Researcher: Which surface does this minibinder cover on its target, a Mop domain-containing protein from Flavobacterium?

Target sequence: MNVLQGIITEIKSHEGLSLVKVKANDFVFSSIVLDTPETAGYLKLDNVVKIIFKETEVIISTALNPNISIQNQLLCRVESIKKGVILSQVTLMAGKQTIESIITTNACEQLALHENDNVMALIKTNEVSLSAHD

Starting binder: RAVQVLYIVIRYEDKLERYYLRAQISYRLGGKDYLIDMALSVFVKTYADAEASANDYKRRFPVN

Co-folded model of the target and the binder:
């Protein structure tokens, strides 16, 4: 899994669901959690949390400002590509941190991905988890 | 009620050395129920703690 660290900056709760915004350096993540400030002690403004999401849930767009409903959009640079027969692993530089994406090799070739390309990493809110630091 | 937890899957992530949870929920919107697969915000060291957390989610969001 990918692991970043950030600070909770916004919590909006309704009927047991919360939309949580987390600032990680120059990025703002959104996560939907099945917790509220009343049910989970980690949900407090200014709390430090880990931001966790699977490599297979990282979508890559070569459009750098896609008009799309996916809320987590990270401007990245391609650091490396490991092509398999069916699946490829793409390492992306997101600011000073790295994240990994797993896509089909066909998608990697169709996008013509190369090292040092700028891309947008896209992650849906329901695929992002938060963990209390430590 | 708007949210029901239908089932929870406990998985282990080797890189984090933690158990984590995924849920399928039923979400009521506009008089219809939608099935949503989502990651839960639970990362624990033992299977017993993962089971306790899963049971807590099911208790808080019961199926009718």
């Amino acid at each position: 899994m990918n692991v970043l660290q950030g600070i909770i900056t916004e919590i909006k709760s309704h009927e047991g669901l919360s939309l949580v915004k987390v600032k990680a350096n120059d990025f703002v993540f959104s996560s939907i959690v099945l917790d509220t400030p009343e049910t989970a002690g980690y949900l407090k403004l200014d709390n430090v949390v880990k931001i966790i999401f699977k490599e297979t849930e990282v979508i890559i767009s070569t459009a750098l400002n896609p008009n799309i409903s996916i809320q987590n959009q990270l401007l990245c640079r391609v650091e490396s590509i490991k092509k398999g027969v069916i699946l490829s692993q793409v390492t992306l530089m997101a600011g000073k941190q790295t994240i990994e994406s797993i896509i089909t090799t066909n998608a990697c070739e169709q996008l013509a991905l190369h090292e040092n390309d700028n891309v947008m990493a896209l992650i849906k809110t329901n695929e992002v988890s938060l963990s209390a630091h430590d | 009620r708007a949210v029901q937890v239908l089932y929870i899957v406990i998985r282990y992530e080797d890189k984090l050395e933690r158990y984590y949870l995924r849920a399928q929920i039923s979400y009521r919107l506009g008089g219809k129920d939608y099935l949503i697969d989502m990651a839960l915000s639970v990362f624990v060291k033992t299977y017993a703690d993962a089971e306790a957390s899963a049971n807590d989610y099911k208790r808080r969001f019961p199926v009718n």

Modeller: It covers the target's strand residues L17, I32 and V33 with neighbouring L34 and D35, the stretch from N126 to S131, and M1, I52 and K54. All structures and binding outcomes here are computed by a model, not measured.

Researcher: Do the substitutions L6I and Y20H tend to improve or spoil predicted binding?

Modeller: They seem to do neither, so the starting design remains our baseline. Binder position 6, in the first strand, stays clear of the target. On the second strand, Y20 touches target M1 and hydrogen-bonds to K54; histidine bonds to target S129 instead, perhaps an even trade.

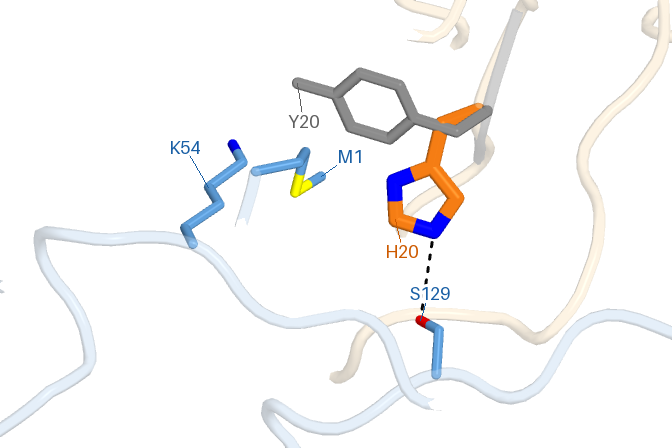
Y20H with target M1, K54 and S129; close-ups show old side chains gray, new ones orange and target residues blue. The close-ups each come from a single predicted structure, whose polar contacts are dashed; only those that persist from model to model count as bonds in the text.

Researcher: Tighter or looser predicted binding after F43Y and Y57G?

Modeller: Far looser. At binder loop position 43, tyrosine still meets target I52 and S131 and adds a hydrogen bond to S129. But glycine removes the helix side chain that rests against target L34 and hydrogen-bonds to D35, and it may weaken the helix. Binder A39 also loses its backbone bond to target N126.

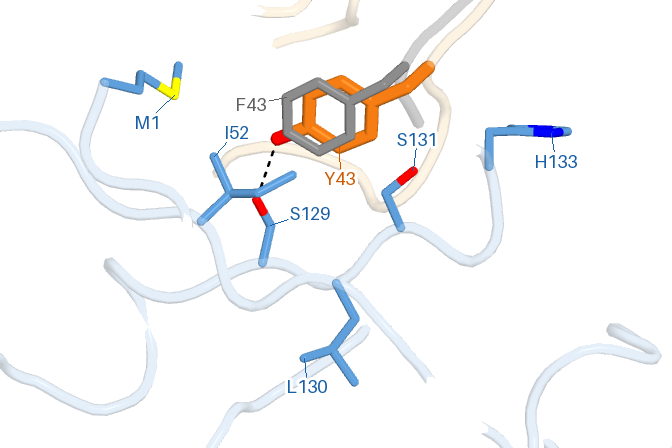
F43Y with target M1, I52, S129 and S131.

Researcher: Is the computed effect of M38V and L40R on affinity positive, negative or null?

Modeller: Strongly negative, and the binder has no reliable placement. In the baseline, its third-strand M38 lies against target I32 and V33, and loop residue L40 against L34. A shorter side chain and a charged one plausibly suit this hydrophobic patch poorly.

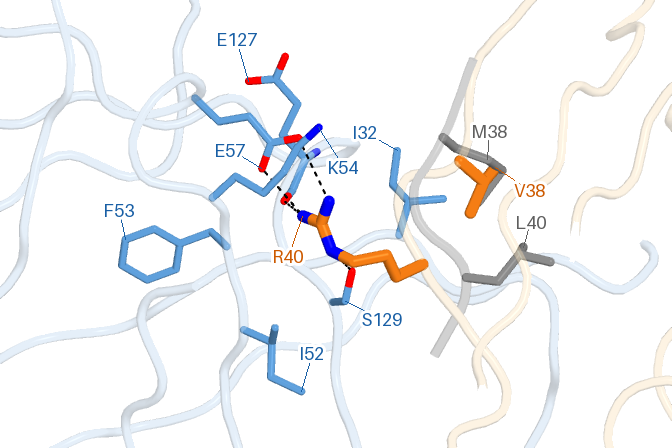
M38V and L40R with target I32, I52, K54 and E127.

Researcher: Does the R22L and Y57K variant enhance modelled binding?

Modeller: No, it reduces it greatly, leaving the docking uncertain. Leucine cannot make the salt bridge from the binder's second-strand R22 to target E127. Lysine could in principle pair with target D35, but lacks the ring that covers L34.

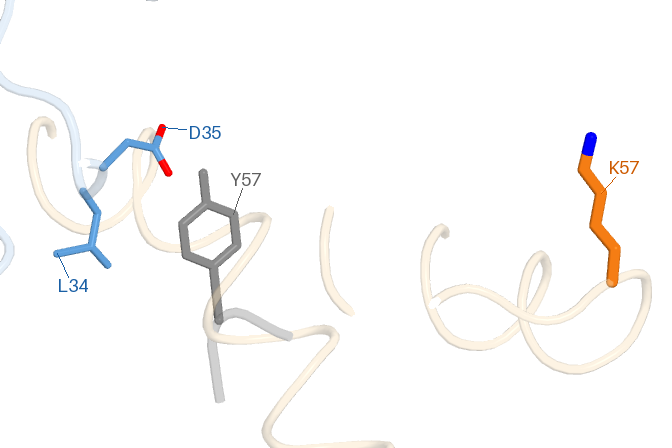
Y57K, overlaid on the baseline pose, with target L34 and D35.

Researcher: Do K15L and Y57N cost us anything in predicted binding?

Modeller: Yes, a great deal, again without a trustworthy complex. The binder's loop residue K15 only grazes target M1, so suspicion falls on Y57. Each of its replacements accompanies a large loss, though always with a second substitution.

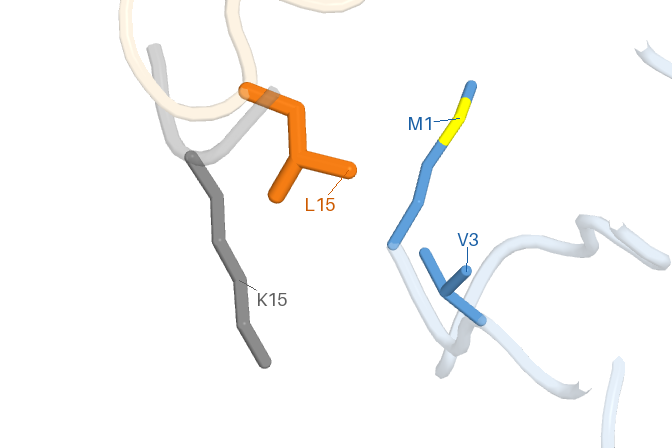
K15L, overlaid on the baseline pose, with target M1 and V3.

Researcher: Are V3I and I36F expected to improve or spoil binding?

Modeller: To improve it, and both enter the baseline. In the binder's first strand, isoleucine keeps valine's contact with target L17 and also reaches L34. In the third, phenylalanine meets target N126, which I36 does not hold. Either enlargement may help by burying more surface.

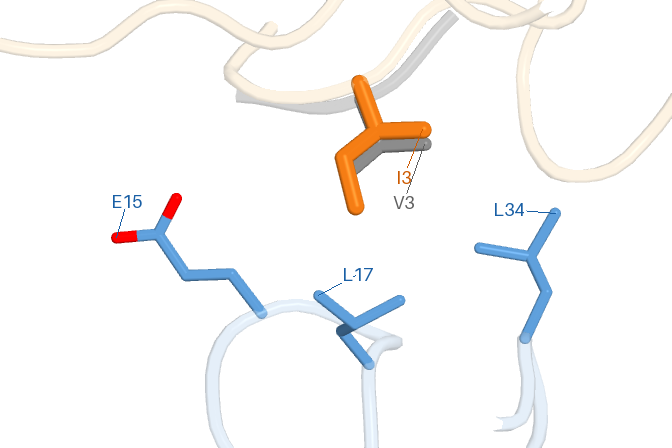
V3I with target E15, L17 and L34.

Researcher: Is modelled binding tighter or looser with I3F and L40F?

Modeller: Much looser. The binder's new rings keep the same partners, target L17 and L34, and the backbone bond from position 40 to target S129 survives. Binder Y20 lies less closely against target K54, but the contacts hardly explain so large a drop. Crowding around target L34 is one possibility.

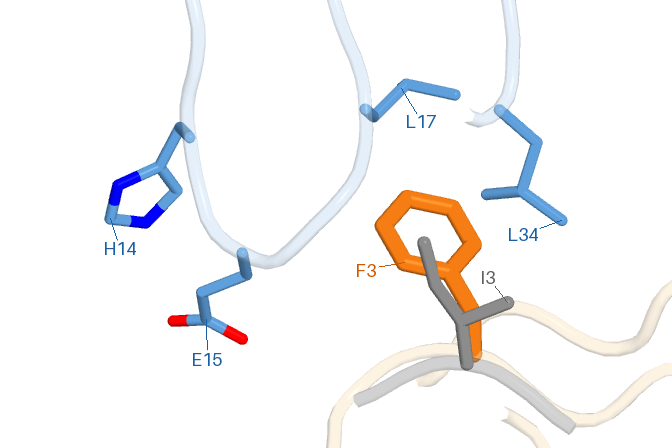
I3F with target L17 and L34.

Researcher: For F43M and R60V, is the predicted effect positive, negative or null?

Modeller: Negative. Methionine still touches target I52 and S131 but lets go of S129, as does the backbone of binder L40. In the binder's helix, valine gives up R60's salt bridge to target D35. Losing either the ring or the charge could be responsible.

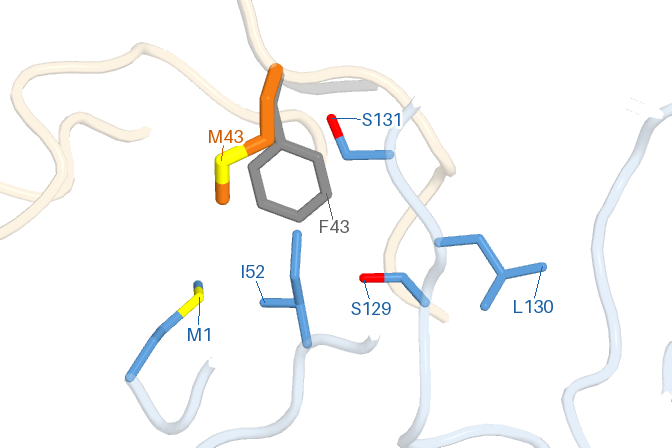
F43M with target I52, S129 and S131.

Researcher: Do S41I and F61M enhance computed binding?

Modeller: No, they reduce it sharply. In the binder's loops, isoleucine gains target V33 and Y42 but cannot make serine's hydrogen bond to the L130 backbone, while methionine keeps target L34 and loses G16. The links to target E127 from binder R22 and to N126 from A39 also break, so the added hydrophobic contact apparently cannot compensate.

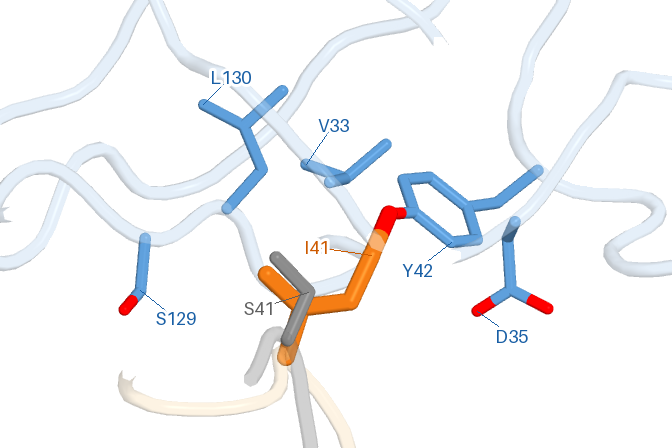
S41I with target V33, Y42 and L130.

Researcher: Is there a predicted cost to A2V and K32E?

Modeller: No, binding gains, and the baseline takes both. Near the binder's N-terminus, valine settles against target E15, which alanine only brushes, and binder M38 now reaches target L17. Third-strand position 32 has no lasting contact either way, so any contribution from reversing its charge is probably indirect.

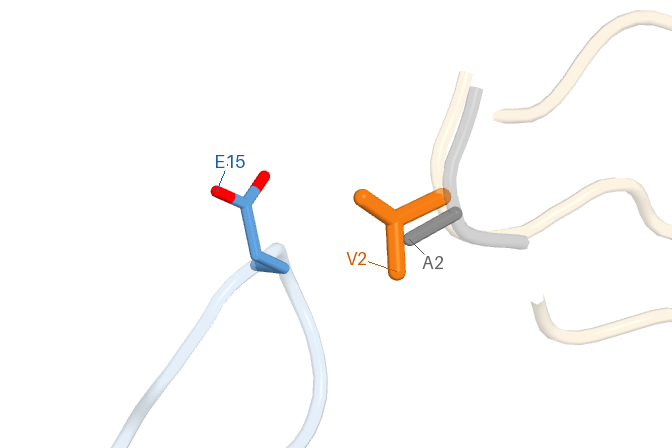
A2V with target E15.

Researcher: Do F36I and F61M tend to improve or spoil modelled binding?

Modeller: They spoil it badly. Without its rings, binder position 36 leaves target I32 and N126, and position 61 leaves G16 and L34. The binder's N-terminus also rearranges, pulling I3 off target L17 and L34. The rings may help seat this whole edge.

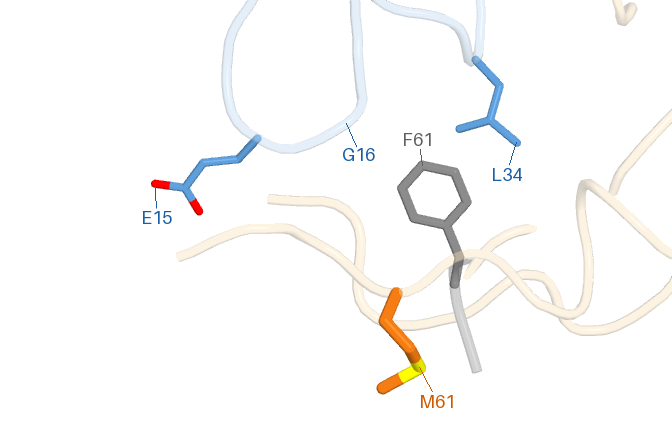
F61M with target E15, G16 and L34.

Researcher: Should we expect tighter or looser binding from A39Q and F61V?

Modeller: Far looser. In the binder's third strand, glutamine retains the backbone bond to target N126 but touches S129 instead of E127. Valine falls short of target G16 and L34, and binder I3 again disengages. That recurring pattern suggests F61 matters, although no step changes it alone.

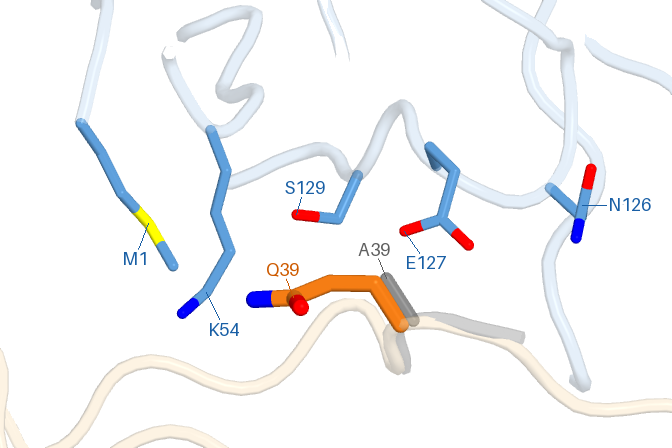
A39Q with target N126, E127 and S129.

Researcher: Is the modelled effect of I25V and M38Q positive, negative or null?

Modeller: Negative. Binder position 25, in the second strand, only skims target L34 with either residue. Glutamine at 38 hydrogen-bonds to the backbone of target I32 and touches N126, but abandons methionine's hydrophobic contact across L17, I32, V33 and L34, probably the greater loss.

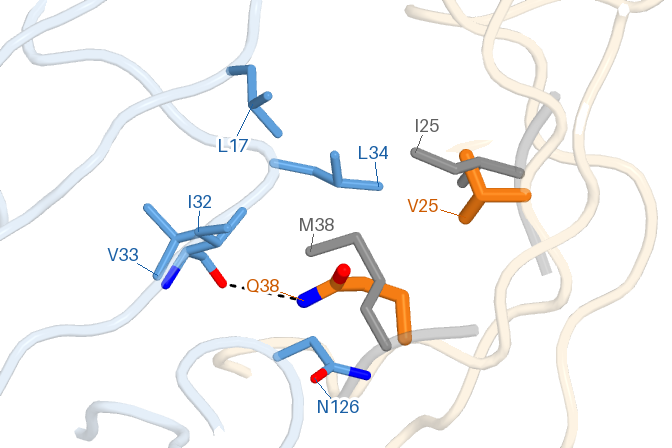
I25V and M38Q with target L17, I32, V33, L34 and N126.

Researcher: Does the V2D and F43Y variant enhance predicted binding?

Modeller: No, it reduces it. Aspartate puts a negative charge beside target E15, where repulsion is likely. Tyrosine keeps the ring's contacts and again bonds to target S129, but binder L40 loses its backbone bond to that serine, so the hydroxyl may bring no net benefit.

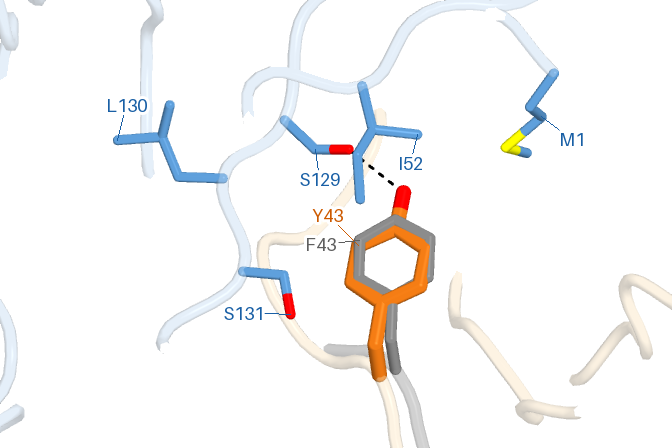
F43Y with target I52, S129 and S131.

Researcher: Do Y20T and R22Q cost any computed affinity?

Modeller: Yes, a lot. Threonine no longer reaches target M1 or K54, and glutamine forfeits the salt bridge to E127. Histidine at binder position 20 finds another partner and is tolerated, whereas here the second strand loses its hold at both positions.

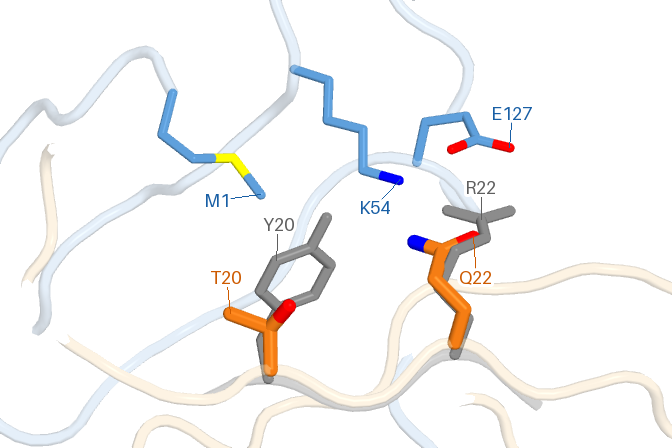
Y20T and R22Q with target M1, K54 and E127.

Researcher: Are R11G and E13D predicted to improve or spoil binding?

Modeller: To improve it, so both join the baseline. They sit in the binder's first strand, where the shorter aspartate still touches target M1 and adds a hydrogen bond to its backbone. That may explain the gain, although position 11, which makes no regular contact, could act indirectly.

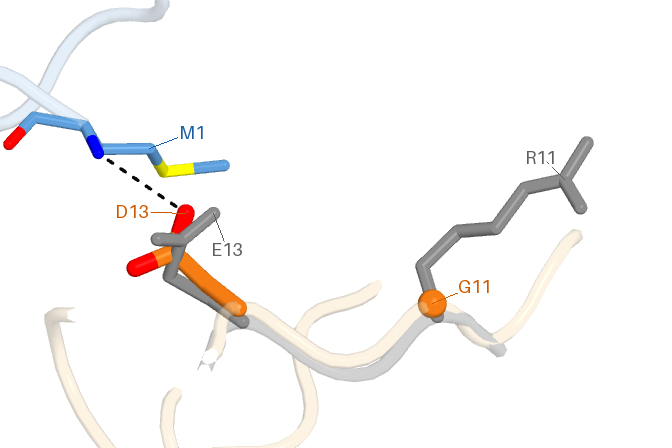
R11G and E13D with target M1.

Researcher: Tighter or looser computed binding after L16F and A39S?

Modeller: Looser. At binder loop position 16, phenylalanine moves from target M1 to V3, K50 and I52. Serine keeps the backbone bond to target N126 but, like glutamine, loses alanine's contact with E127. Binder Y27 also leaves target L17, hinting that the binder shifts.

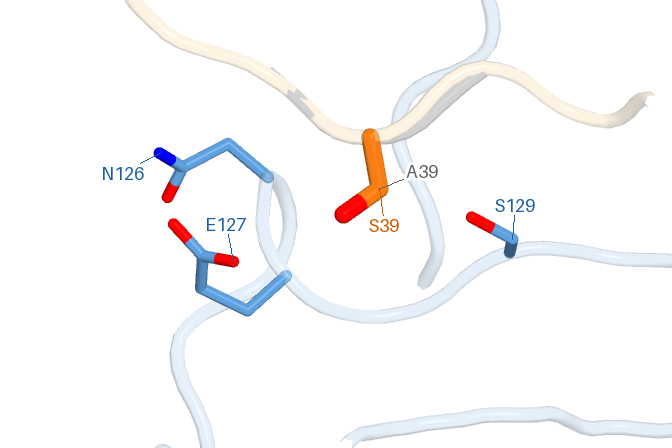
A39S with target N126, E127 and S129.

Researcher: Would the predicted effect of F36L and R60E be positive, negative or null?

Modeller: Negative. Leucine makes only glancing contact with target N126, and glutamate cannot form arginine's salt bridge to the similarly charged target D35. Binder I3 also comes away from target L17 and L34. This fits the earlier losses involving binder positions 36 and 60.

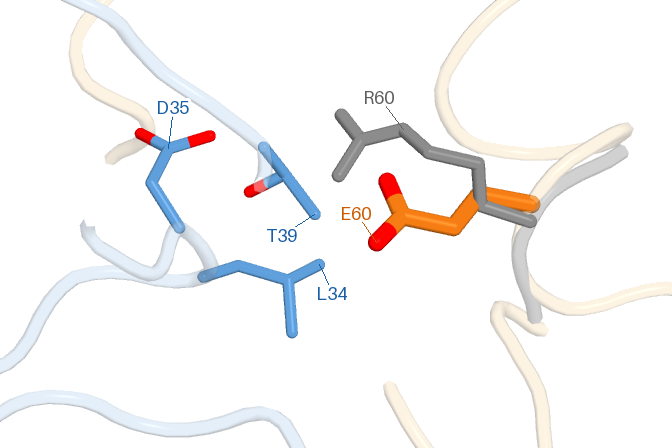
R60E with target L34, D35 and T39.

Researcher: Do Y20K and L40M enhance modelled binding?

Modeller: No, they reduce it. Lysine replaces tyrosine's hydrogen bond to target K54 with a probably repulsive positive charge. Methionine preserves leucine's contacts with target L34 and S129, which makes lysine the likelier cause, although binder V2 also takes I3's place against the target.

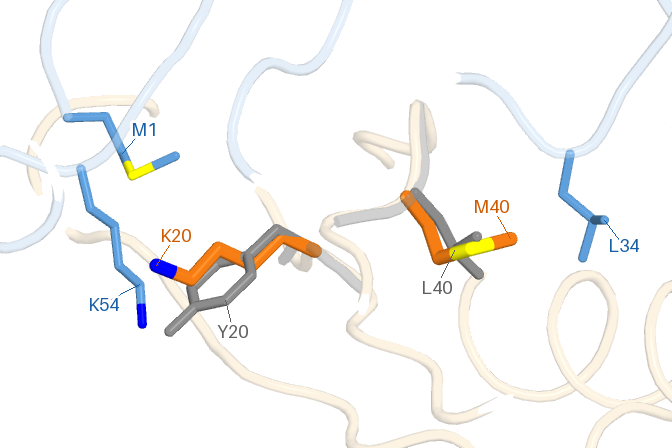
Y20K and L40M with target M1, L34 and K54.

Researcher: Which design comes out best overall?

Modeller: The one carrying A2V, V3I, R11G, E13D, K32E and I36F. It is predicted to bind far better than the start, with a confidently modelled interface.

Final binder: RVIQVLYIVIGYDDKLERYYLRAQISYRLGGEDYLFDMALSVFVKTYADAEASANDYKRRFPVN

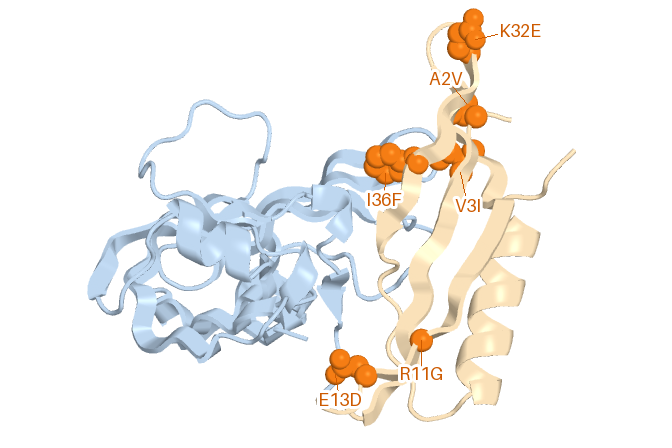
The final complex, with the target pale blue, the binder pale orange and changed side chains as orange spheres.

Researcher: What does this target want from a binder?

Modeller: The substitutions come in pairs, so individual preferences are inferred. The predictions favor hydrophobic cover for the target's L17 and I32 to L34, supplied by binder I3, M38, L40, Y57 and F61. They also favor binder V2 against target E15, F36 against N126, F43 against I52, and a small A39 where the backbones pair.

Around that core, they favor matched polar partners: binder R22 with target E127, Y57 and R60 with D35, Y20 with K54, and D13 and S41 with the backbones of M1 and L130. They disfavor removing the rings at binder positions 36, 57 and 61, adding rings at 3 and 40 together, making 38 polar, and bringing matching charges up to target E15, D35 or K54.